# An antibody Fv against a HicB family antitoxin

The binder covers a helical face of the target and an adjoining loop and strand, a surface that mixes aromatic, aliphatic and charged side chains. The target is a type II toxin-antitoxin system HicB family antitoxin from an unclassified Caudoviricetes virus, possibly just one domain of it.

Target sequence: MKDSYSTIEVEVLLNEKLQYMGVFGSIRWSEADSCWHGKILGTKHLITYEGDSFEELKRSFKEVVEFTLDRYS

Starting Fv: VH: QVQLQQSGPELVKPGASVKMSCKASGYTLAFYPIGWVKQRTGQGLEWIGEILPELDGSYYNEKFKDKATLTADKSSNTAYMQLSSLTSEDSAVYFCARMNISTLAPMEYWGQGTTVTVSS VL: DIELTQSPASLSASVGETVTITCRASGNIDDRLAWYQQKQGKSPQLLVYKASRLRDGVPSRFSGSGSGTQYSLKINSLQPEDFGSYYCQHLLTSGDWTFGGGTKLEIK

Computed backbone of the complex, before any changes:
């Protein structure tokens, strides 16, 4: 079990970005899809996340960050 | 449009090695994991391993770590798998597939498969 | 390591019927499960990821559900093009990404 991950929350920064474990992500609302979208910032890789609610967006962001750190770090 | 084109069929002798290719087009190979899958005739799918070329990171199913070697050439946008010390058990179709970290690693786009036949 | 038990191993059904295929994991896989369809002589194709998310372009008659150790793929109103083999795969970050044994779906 990754205890450090389980106790750390996704932060919503004042400049409308997400932050988790030192990784930043964007926040966008799509009127056409009626959902939230985002992408990991500061990397050449296209890693995205989405959610039907803002809470779902944060959870998806957390998931892709944890996956990347756990598998490829 | 994303495509993975695999190299042609191989007929090889027991004890030999074979190296097959998986050429990507429509995207940059380096930024997505490439998974490899074995399927013997009439059998199910076996996960062999994956490689993330940008990090030179590869992961192997324990069953295959002494059998398969995964590499990639970023300049030619091509991933490779070498199989060593071939036996009849290695006769199968081998697939490559692009995985997507954004959706937690499903195999989204598949090559057409490379058939390897090991015979003496 | 996590084992996946897929059932049934084979299944015959008529066009228009609804079928359900199950995948049981030997431990919690936290919705990190994908479903694939493989038609005879072809490469597998992704249908569902993250247990319940339908890949774009897959007909809405397909749906995935479940959590923890129990997962299902449901096909409503079976069509002739749906016959073939179906596989689940777990994608736990720290494990081998193994497949279930497969379910062969034959149309009566």
């Amino acid at each position: 079990m990754k205890d450090s991950y389980s106790t750390i929350e996704v932060e919503v920064l004042l400049n409308e970005k997400l932050q988790y474990m030192g990784v930043f992500g964007s926040i966008r609302w799509s009127e056409a899809d009626s959902c939230w979208h985002g992408k990991i910032l500061g990397t050449k890789h296209l890693i995205t996340y989405e959610g039907d609610s803002f809470e779902e967006l944060k959870r998806s962001f957390k998931e892709v960050v944890e996956f990347t750190l756990d598998r490829y770090s | 449009q994303v495509q993975l084109q695999q190299s042609g069929p191989e007929l090889v002798k027991p004890g030999a090695s074979v190296k097959m290719s998986c050429k990507a087009s429509g995207y940059t190979l380096a930024f997505y994991p490439i998974g490899w899958v074995k399927q013997r005739t009439g059998q199910g799918l076996e996960w062999i391993g994956e490689i993330l070329p940008e990090l030179d990171g590869s992961y192997y199913n324990e069953k295959f770590k002494d059998k398969a070697t995964l590499t990639a050439d970023k300049s030619s946008n091509t991933a490779y798998m070498q199989l060593s010390s071939l036996t009849s058990e290695d006769s199968a179709v081998y697939f490559c597939a692009r995985m997507n970290i954004s959706t937690l690693a499903p195999m989204e786009y598949w090559g057409q498969g490379t058939t390897v036949t090991v015979s003496s | 390591d996590i084992e996946l038990t897929q059932s049934p191993a084979s299944l015959s059904a008529s066009v228009g019927e609804t079928v359900t295929i199950t995948c049981r994991a030997s431990g919690n896989i936290d919705d990190r499960l994908a479903w694939y369809q493989q038609k005879q002589g072809k490469s597998p194709q992704l249908l569902v990821y993250k247990a319940s998310r339908l890949r774009d372009g897959v007909p809405s008659r397909f749906s995935g559900s479940g959590s923890g150790t129990q997962y299902s793929l449901k096909i409503n109103s079976l069509q002739p093009e749906d016959f073939g083999s179906y596989y689940c795969q777990h994608l736990l970050t720290s494990g081998d990404w193994t497949f279930g044994g497969g379910t062969k779906l034959e149309i009566k």

Binder residues are marked HC (heavy chain) or LC (light chain) and numbered sequentially along each chain, without an antibody numbering scheme. The structures and binding effects here, however believable, are computed rather than measured. Each variant is built on and compared with the reference, the best design so far.

## The heavy-chain loops

Q: HC Ser102 in CDR-H3 rests against target Thr48 and hydrogen-bonds to its backbone. What does HC Ser102→Thr do?

A: Predicted binding is reduced, and the reference stays. The variant cannot be placed reliably on the target. Threonine keeps the hydroxyl, so its extra methyl may crowd a close approach to the strand.

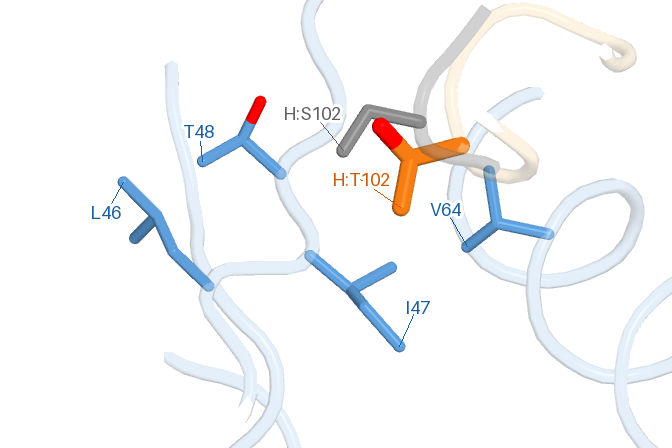
HC Ser102→Thr is overlaid on the reference pose near target Ile47 and Thr48, with the old side chain gray, the new one orange and target residues blue. Here and below, any dashes link polar atoms that lie close in one sampled model; the text counts only contacts that most of the models share.

Q: HC Glu50 forms a salt bridge with target Arg71 and a hydrogen bond with Tyr72. HC Ile101 touches target Ile47, Phe67 and Tyr72, HC Leu104 meets target Glu63, Val64 and Phe67, and LC Tyr49 has no lasting contact. What follows from HC Glu50→Met, Ile101→Val and Leu104→Gln with LC Tyr49→Asn?

A: A large predicted loss, so none is kept. No dependable pose emerges. Removing a charge pair while weakening nonpolar contacts could explain it, but the substitutions cannot be judged separately.

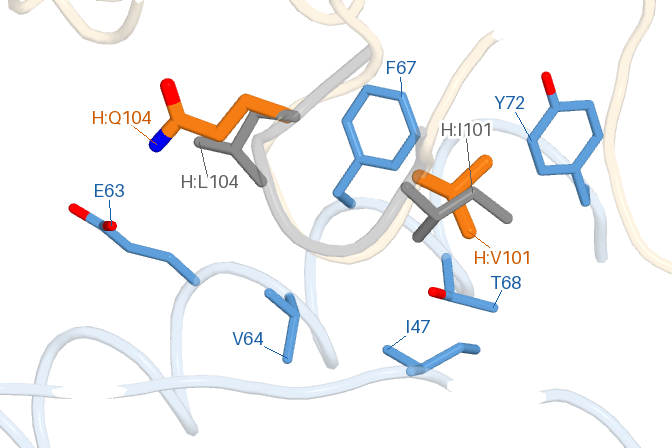
HC Ile101→Val and Leu104→Gln are overlaid on the reference pose near target Ile47, Val64, Phe67 and Tyr72.

Q: In CDR-H2, HC Leu52 lies against target Tyr72 and HC Glu54 against target His45. What if HC Leu52→Arg and Glu54→Arg accompany HC Ile101→Val, at the contact with target Ile47, Phe67 and Tyr72?

A: This variant is far less likely to bind, by the model, and is dropped. Its placement is uncertain. The arginines may be unwelcome near target Lys44 and Arg71, and the shorter valine may also contribute.

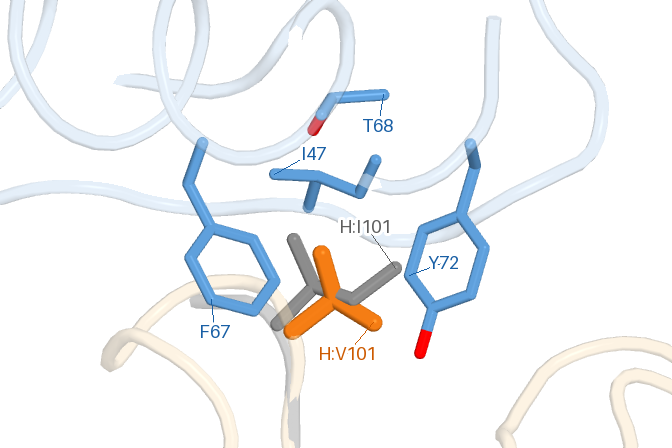
HC Ile101→Val is overlaid on the reference pose near target Ile47, Phe67 and Tyr72.

Q: How does HC Leu104→Asn fare alone, replacing the side chain that meets target Glu63, Val64 and Phe67?

A: It is predicted to diminish binding, and leucine stays. The asparagine hydrogen-bonds to target Glu63 but gives up Val64 and Phe67. The pose shifts: CDR-H2 gains contacts with target His45 and Leu46, HC Phe31 leaves target Lys44 and His45, and HC Ile101 trades target Ile47 for Val64. The new polar bonds apparently do not repay the lost nonpolar cover.

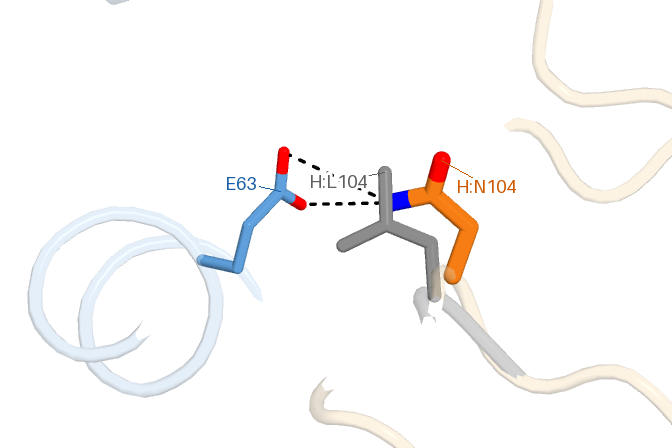
HC Leu104→Asn is shown beside target Glu63, with the old binder overlaid on the new pose.

## CDR-L3 and the surrounding rim

Q: LC Thr93 touches target Phe67, Asp70 and Arg71, with a backbone hydrogen bond to Arg71. What comes of LC Thr93→Ser?

A: A large predicted gain makes this variant the reference. Serine still touches target Phe67 and Asp70 and now hydrogen-bonds to Asp70. Across the interface, HC Phe31 leaves target His45 and forms a backbone-to-backbone hydrogen bond with Leu46, which both it and HC Tyr32 now touch. Shedding the methyl may let the whole Fv settle more comfortably.

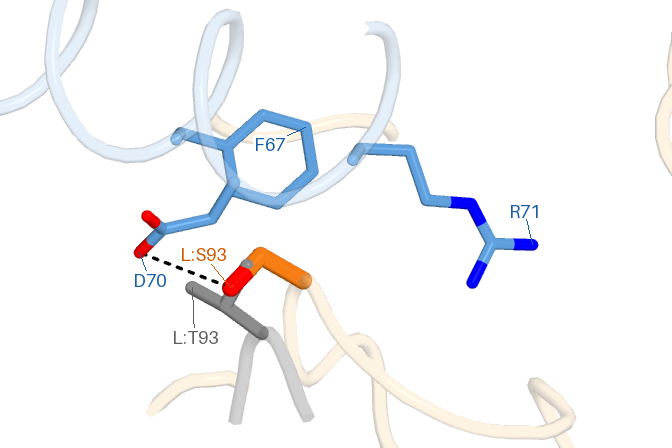
LC Thr93→Ser is shown with target Phe67, Asp70 and Arg71.

Q: HC Tyr32 touches target Leu46, HC Leu104 covers target Glu63, Val64 and Phe67, and LC Leu91 grazes that Phe67. What about HC Tyr32→Trp and Leu104→Arg with LC Leu91→Pro?

A: Predicted binding is sharply reduced, and the set is discarded. No reliable pose is found. Arginine could in principle pair with target Glu63, but brings charge to a largely nonpolar patch. The bulky tryptophan or restrictive proline could equally be responsible.

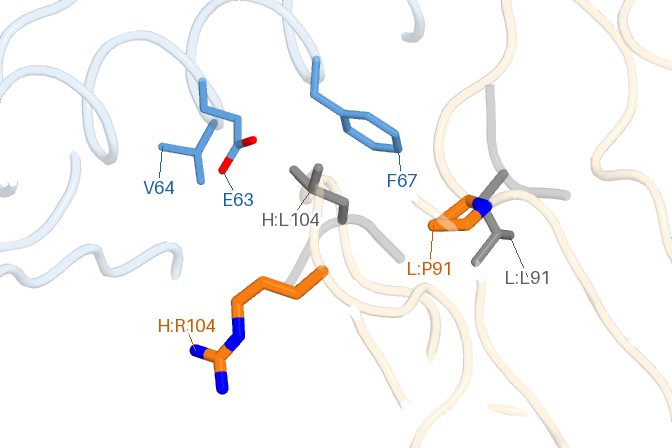
HC Leu104→Arg and LC Leu91→Pro are overlaid on the reference pose near target Glu63, Val64 and Phe67.

Q: HC Leu52 now touches target His45 and Tyr72, HC Ser102 hydrogen-bonds to target Thr48, and LC Ser94 brushes target Arg71. How do HC Leu52→Lys and Ser102→Leu fare with LC Ser94→Arg?

A: Together they are predicted to be very harmful, so the reference holds. The model cannot settle on a pose. Leucine has no hydroxyl to offer target Thr48, and the added positive charges may repel target Arg71.

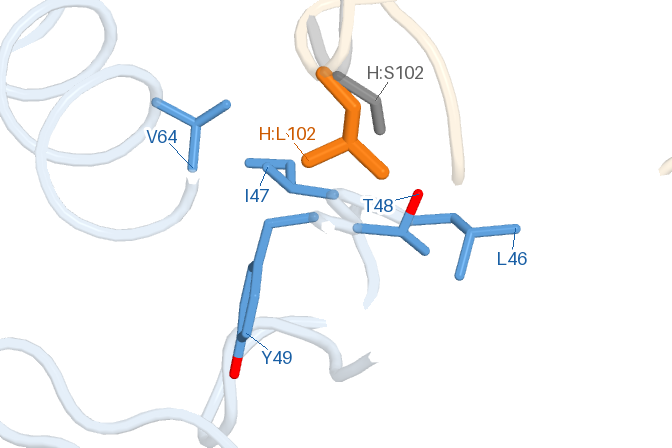
HC Ser102→Leu is overlaid on the reference pose near target Ile47, Thr48 and Tyr49.

Q: HC Glu50 bonds with target Arg71 and Tyr72, HC Tyr59 touches that Tyr72, and LC Ser93 hydrogen-bonds to target Asp70. What happens with HC Glu50→Gly and Tyr59→Trp plus LC Ser93→Val?

A: The model predicts a steep loss, and nothing carries forward. The binding geometry is unresolved. Neither glycine nor valine can make the side-chain bonds of its predecessor, a plausible cause, though the tryptophan may matter too.

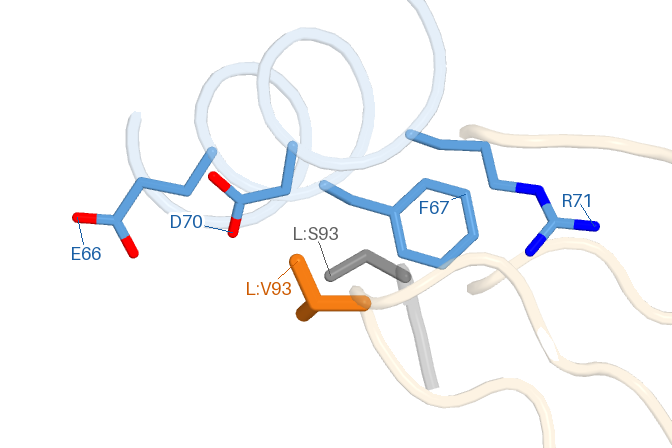
LC Ser93→Val is overlaid on the reference pose near target Phe67, Asp70 and Arg71.

## CDR-H1 and the helical face

Q: HC Ala30 skims target His45, and HC Phe31 holds target Leu46. HC Ile101 meets target Ile47, Phe67 and Tyr72, and LC Ser93 meets target Phe67 and Asp70. What results from HC Ala30→Tyr, Phe31→Met and Ile101→Trp with LC Ser93→Tyr?

A: The variant is much less likely to bind, by the model, and is set aside. It has no trustworthy pose. The new aromatic rings may overfill spaces suited to smaller residues.

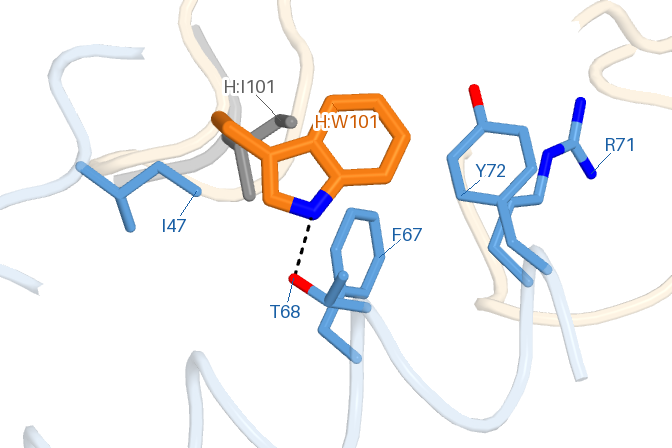
HC Ile101→Trp is shown with target Ile47, Phe67, Arg71 and Tyr72.

Q: HC Phe31 and Tyr32 both touch target Leu46, while LC Trp97 lies against target Phe67 and Arg71. What is the effect of HC Phe31→Glu and Tyr32→Phe with LC Trp97→Phe?

A: Predicted binding is improved, and all three enter the reference. HC Glu31 keeps the backbone bond to target Leu46, HC Phe32 still touches that leucine, and LC Phe97 retains only target Arg71. The HC Ala30 backbone gains a hydrogen bond to target His45, and HC Tyr59 moves from target Tyr72 to Arg71. Glutamate may suit the vicinity of target Lys44, but no salt bridge appears and the credit cannot be divided.

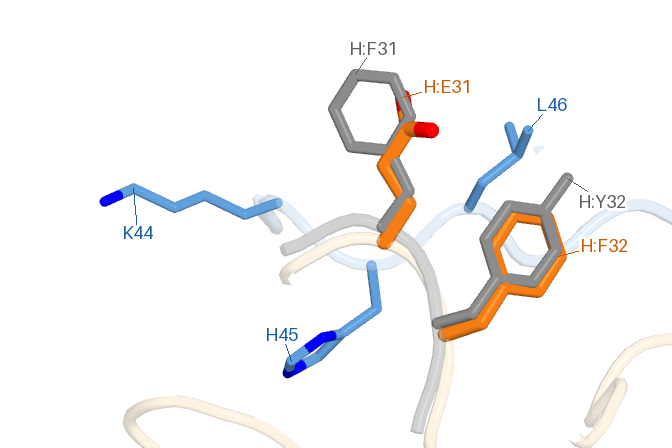
HC Phe31→Glu and Tyr32→Phe are shown with target Lys44, His45 and Leu46.

Q: HC Phe32 touches target Leu46, LC Ser93 bonds with target Asp70 and Arg71, and LC Phe97 touches that Arg71. Where do HC Phe32→Tyr, LC Ser93→Thr and LC Phe97→Ile lead?

A: To a predicted loss, leaving the reference in place. Positions HC 32 and LC 97 keep their partners, but LC Thr93 touches target Phe67 and Asp70 without either hydrogen bond. HC Ala30 loses its bond, and HC Tyr59 returns to target Tyr72. This fits a preference for serine at LC 93 without isolating it.

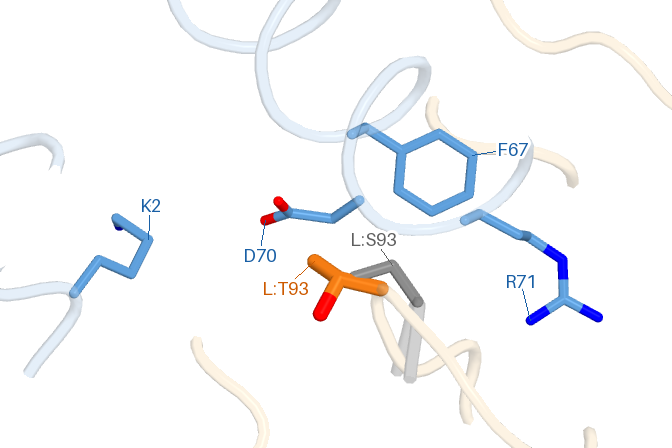
LC Ser93→Thr is shown with target Phe67, Asp70 and Arg71.

## Around target Arg71 and Tyr72

Q: HC Leu52 contacts target His45 and Tyr72. What does HC Leu52→Asp do by itself?

A: It is predicted to diminish binding greatly and is not kept. No convincing pose remains. Since arginine and lysine also appear here in variants with predicted losses, the site probably wants a nonpolar side chain against the two rings.

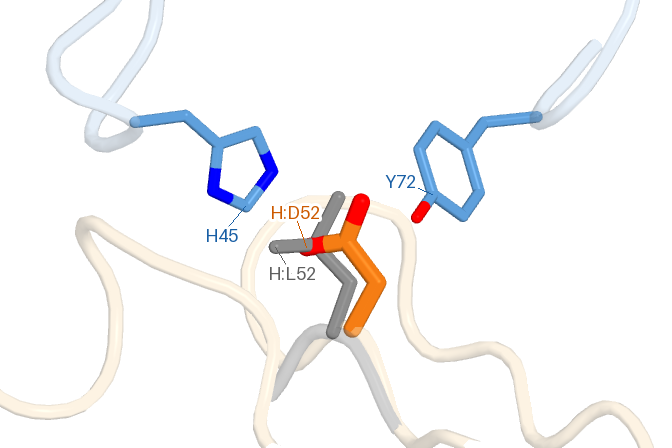
HC Leu52→Asp is overlaid on the reference pose near target His45 and Tyr72.

Q: HC Ser102 bonds with target Thr48, and HC Leu104 covers target Glu63, Val64 and Phe67. LC Gly95 reaches target Arg71 through its backbone, and LC Phe97 through its ring. What of HC Ser102→Ile and Leu104→His with LC Gly95→Thr and Phe97→Leu?

A: The set is predicted to be severely harmful and is abandoned. Its pose is unreliable. Crowding at HC 102 and added polarity at HC 104 would fit earlier variants, while replacing glycine may strain CDR-L3.

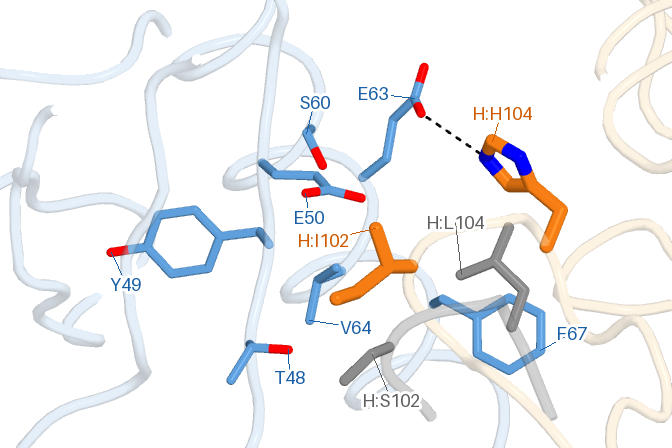
HC Ser102→Ile and Leu104→His are shown with target Thr48, Glu63, Val64 and Phe67.

Q: LC Phe97 rests against target Arg71. What does LC Phe97→Ile do alone?

A: Predicted binding is reduced, so phenylalanine stays. Isoleucine still touches target Arg71, whose backbone partner switches from LC Ser93 to LC Leu92, and HC Tyr59 gains target Tyr72. These contacts hardly explain the loss, though a flat ring may suit arginine better than a branched chain.

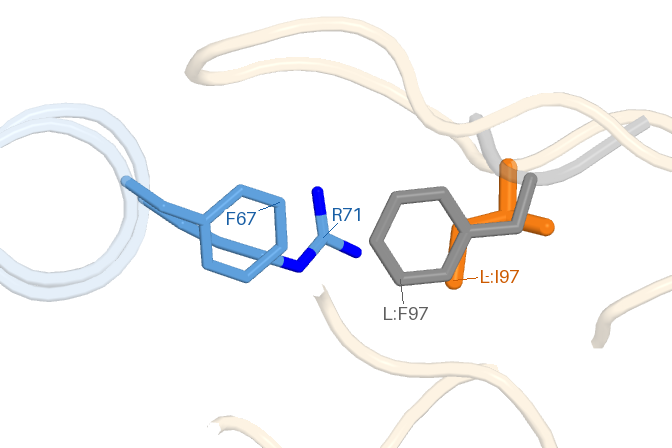
LC Phe97→Ile is shown with target Phe67 and Arg71.

Q: HC Glu54 now forms a salt bridge with target Lys44, HC Leu55 touches target Tyr72, and HC Asp56 and Met99 have no stable contacts. What follows from HC Glu54→Ser, Leu55→Asn, Asp56→Gly and Met99→Leu?

A: They are predicted to boost binding, and this variant becomes the reference. HC Ser54 touches target Lys44 and hydrogen-bonds to His45, while HC Asn55 and Gly56 make no persistent contact. HC Pro33 gains target Tyr72, HC Leu99 just reaches it, and HC Ala30 loses its bond to target His45. A better-fitting CDR-H2 may outweigh the lost salt bridge, but no substitution is tested alone.

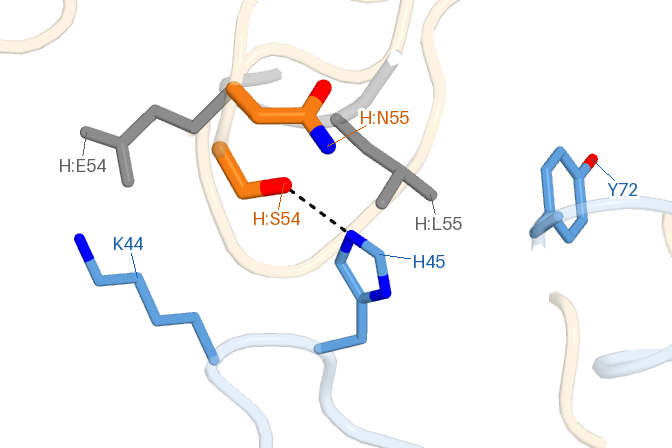
HC Glu54→Ser and Leu55→Asn are shown with target Lys44, His45 and Tyr72.

## The whole interface

This last reference is the best design overall, with a confidently modelled interface and predicted binding far above the start. It carries HC Phe31→Glu, Tyr32→Phe, Glu54→Ser, Leu55→Asn, Asp56→Gly and Met99→Leu, with LC Thr93→Ser and Trp97→Phe.

Final Fv: VH: QVQLQQSGPELVKPGASVKMSCKASGYTLAEFPIGWVKQRTGQGLEWIGEILPSNGGSYYNEKFKDKATLTADKSSNTAYMQLSSLTSEDSAVYFCARLNISTLAPMEYWGQGTTVTVSS VL: DIELTQSPASLSASVGETVTITCRASGNIDDRLAWYQQKQGKSPQLLVYKASRLRDGVPSRFSGSGSGTQYSLKINSLQPEDFGSYYCQHLLSSGDFTFGGGTKLEIK

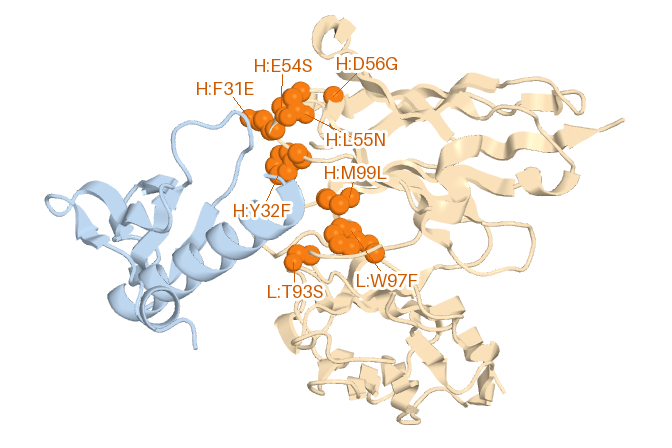
The final complex shows the target in pale blue, the binder in pale orange and side chains that differ from the start as orange spheres.

The predictions favor moderately sized nonpolar side chains over the target's rings: HC Leu104 and Ala105 on Phe67, HC Ile101 on Ile47 and Tyr72, and HC Leu52 on His45 and Tyr72. Target Arg71 is held by the charge of HC Glu50, the ring of LC Phe97 and the backbones of LC Ser93 and Gly95, while target Glu63 pairs with LC Lys50. Along the target's loop and strand, HC Glu31 and Phe32 engage Leu46, HC Ser54 bonds to His45 and HC Ser102 bonds to Thr48.

Single substitutions give the firmest guidance: serine over threonine at HC 102 and LC 93, leucine at HC 52 and HC 104, and phenylalanine over isoleucine at LC 97. Less certainly, the predictions favor keeping HC Glu50 and Ile101 and adding no positive charge near target Lys44 or Arg71. Above all, they favor avoiding extra bulk at HC 102 and LC 93, and polar replacements for the leucines at HC 52 and HC 104.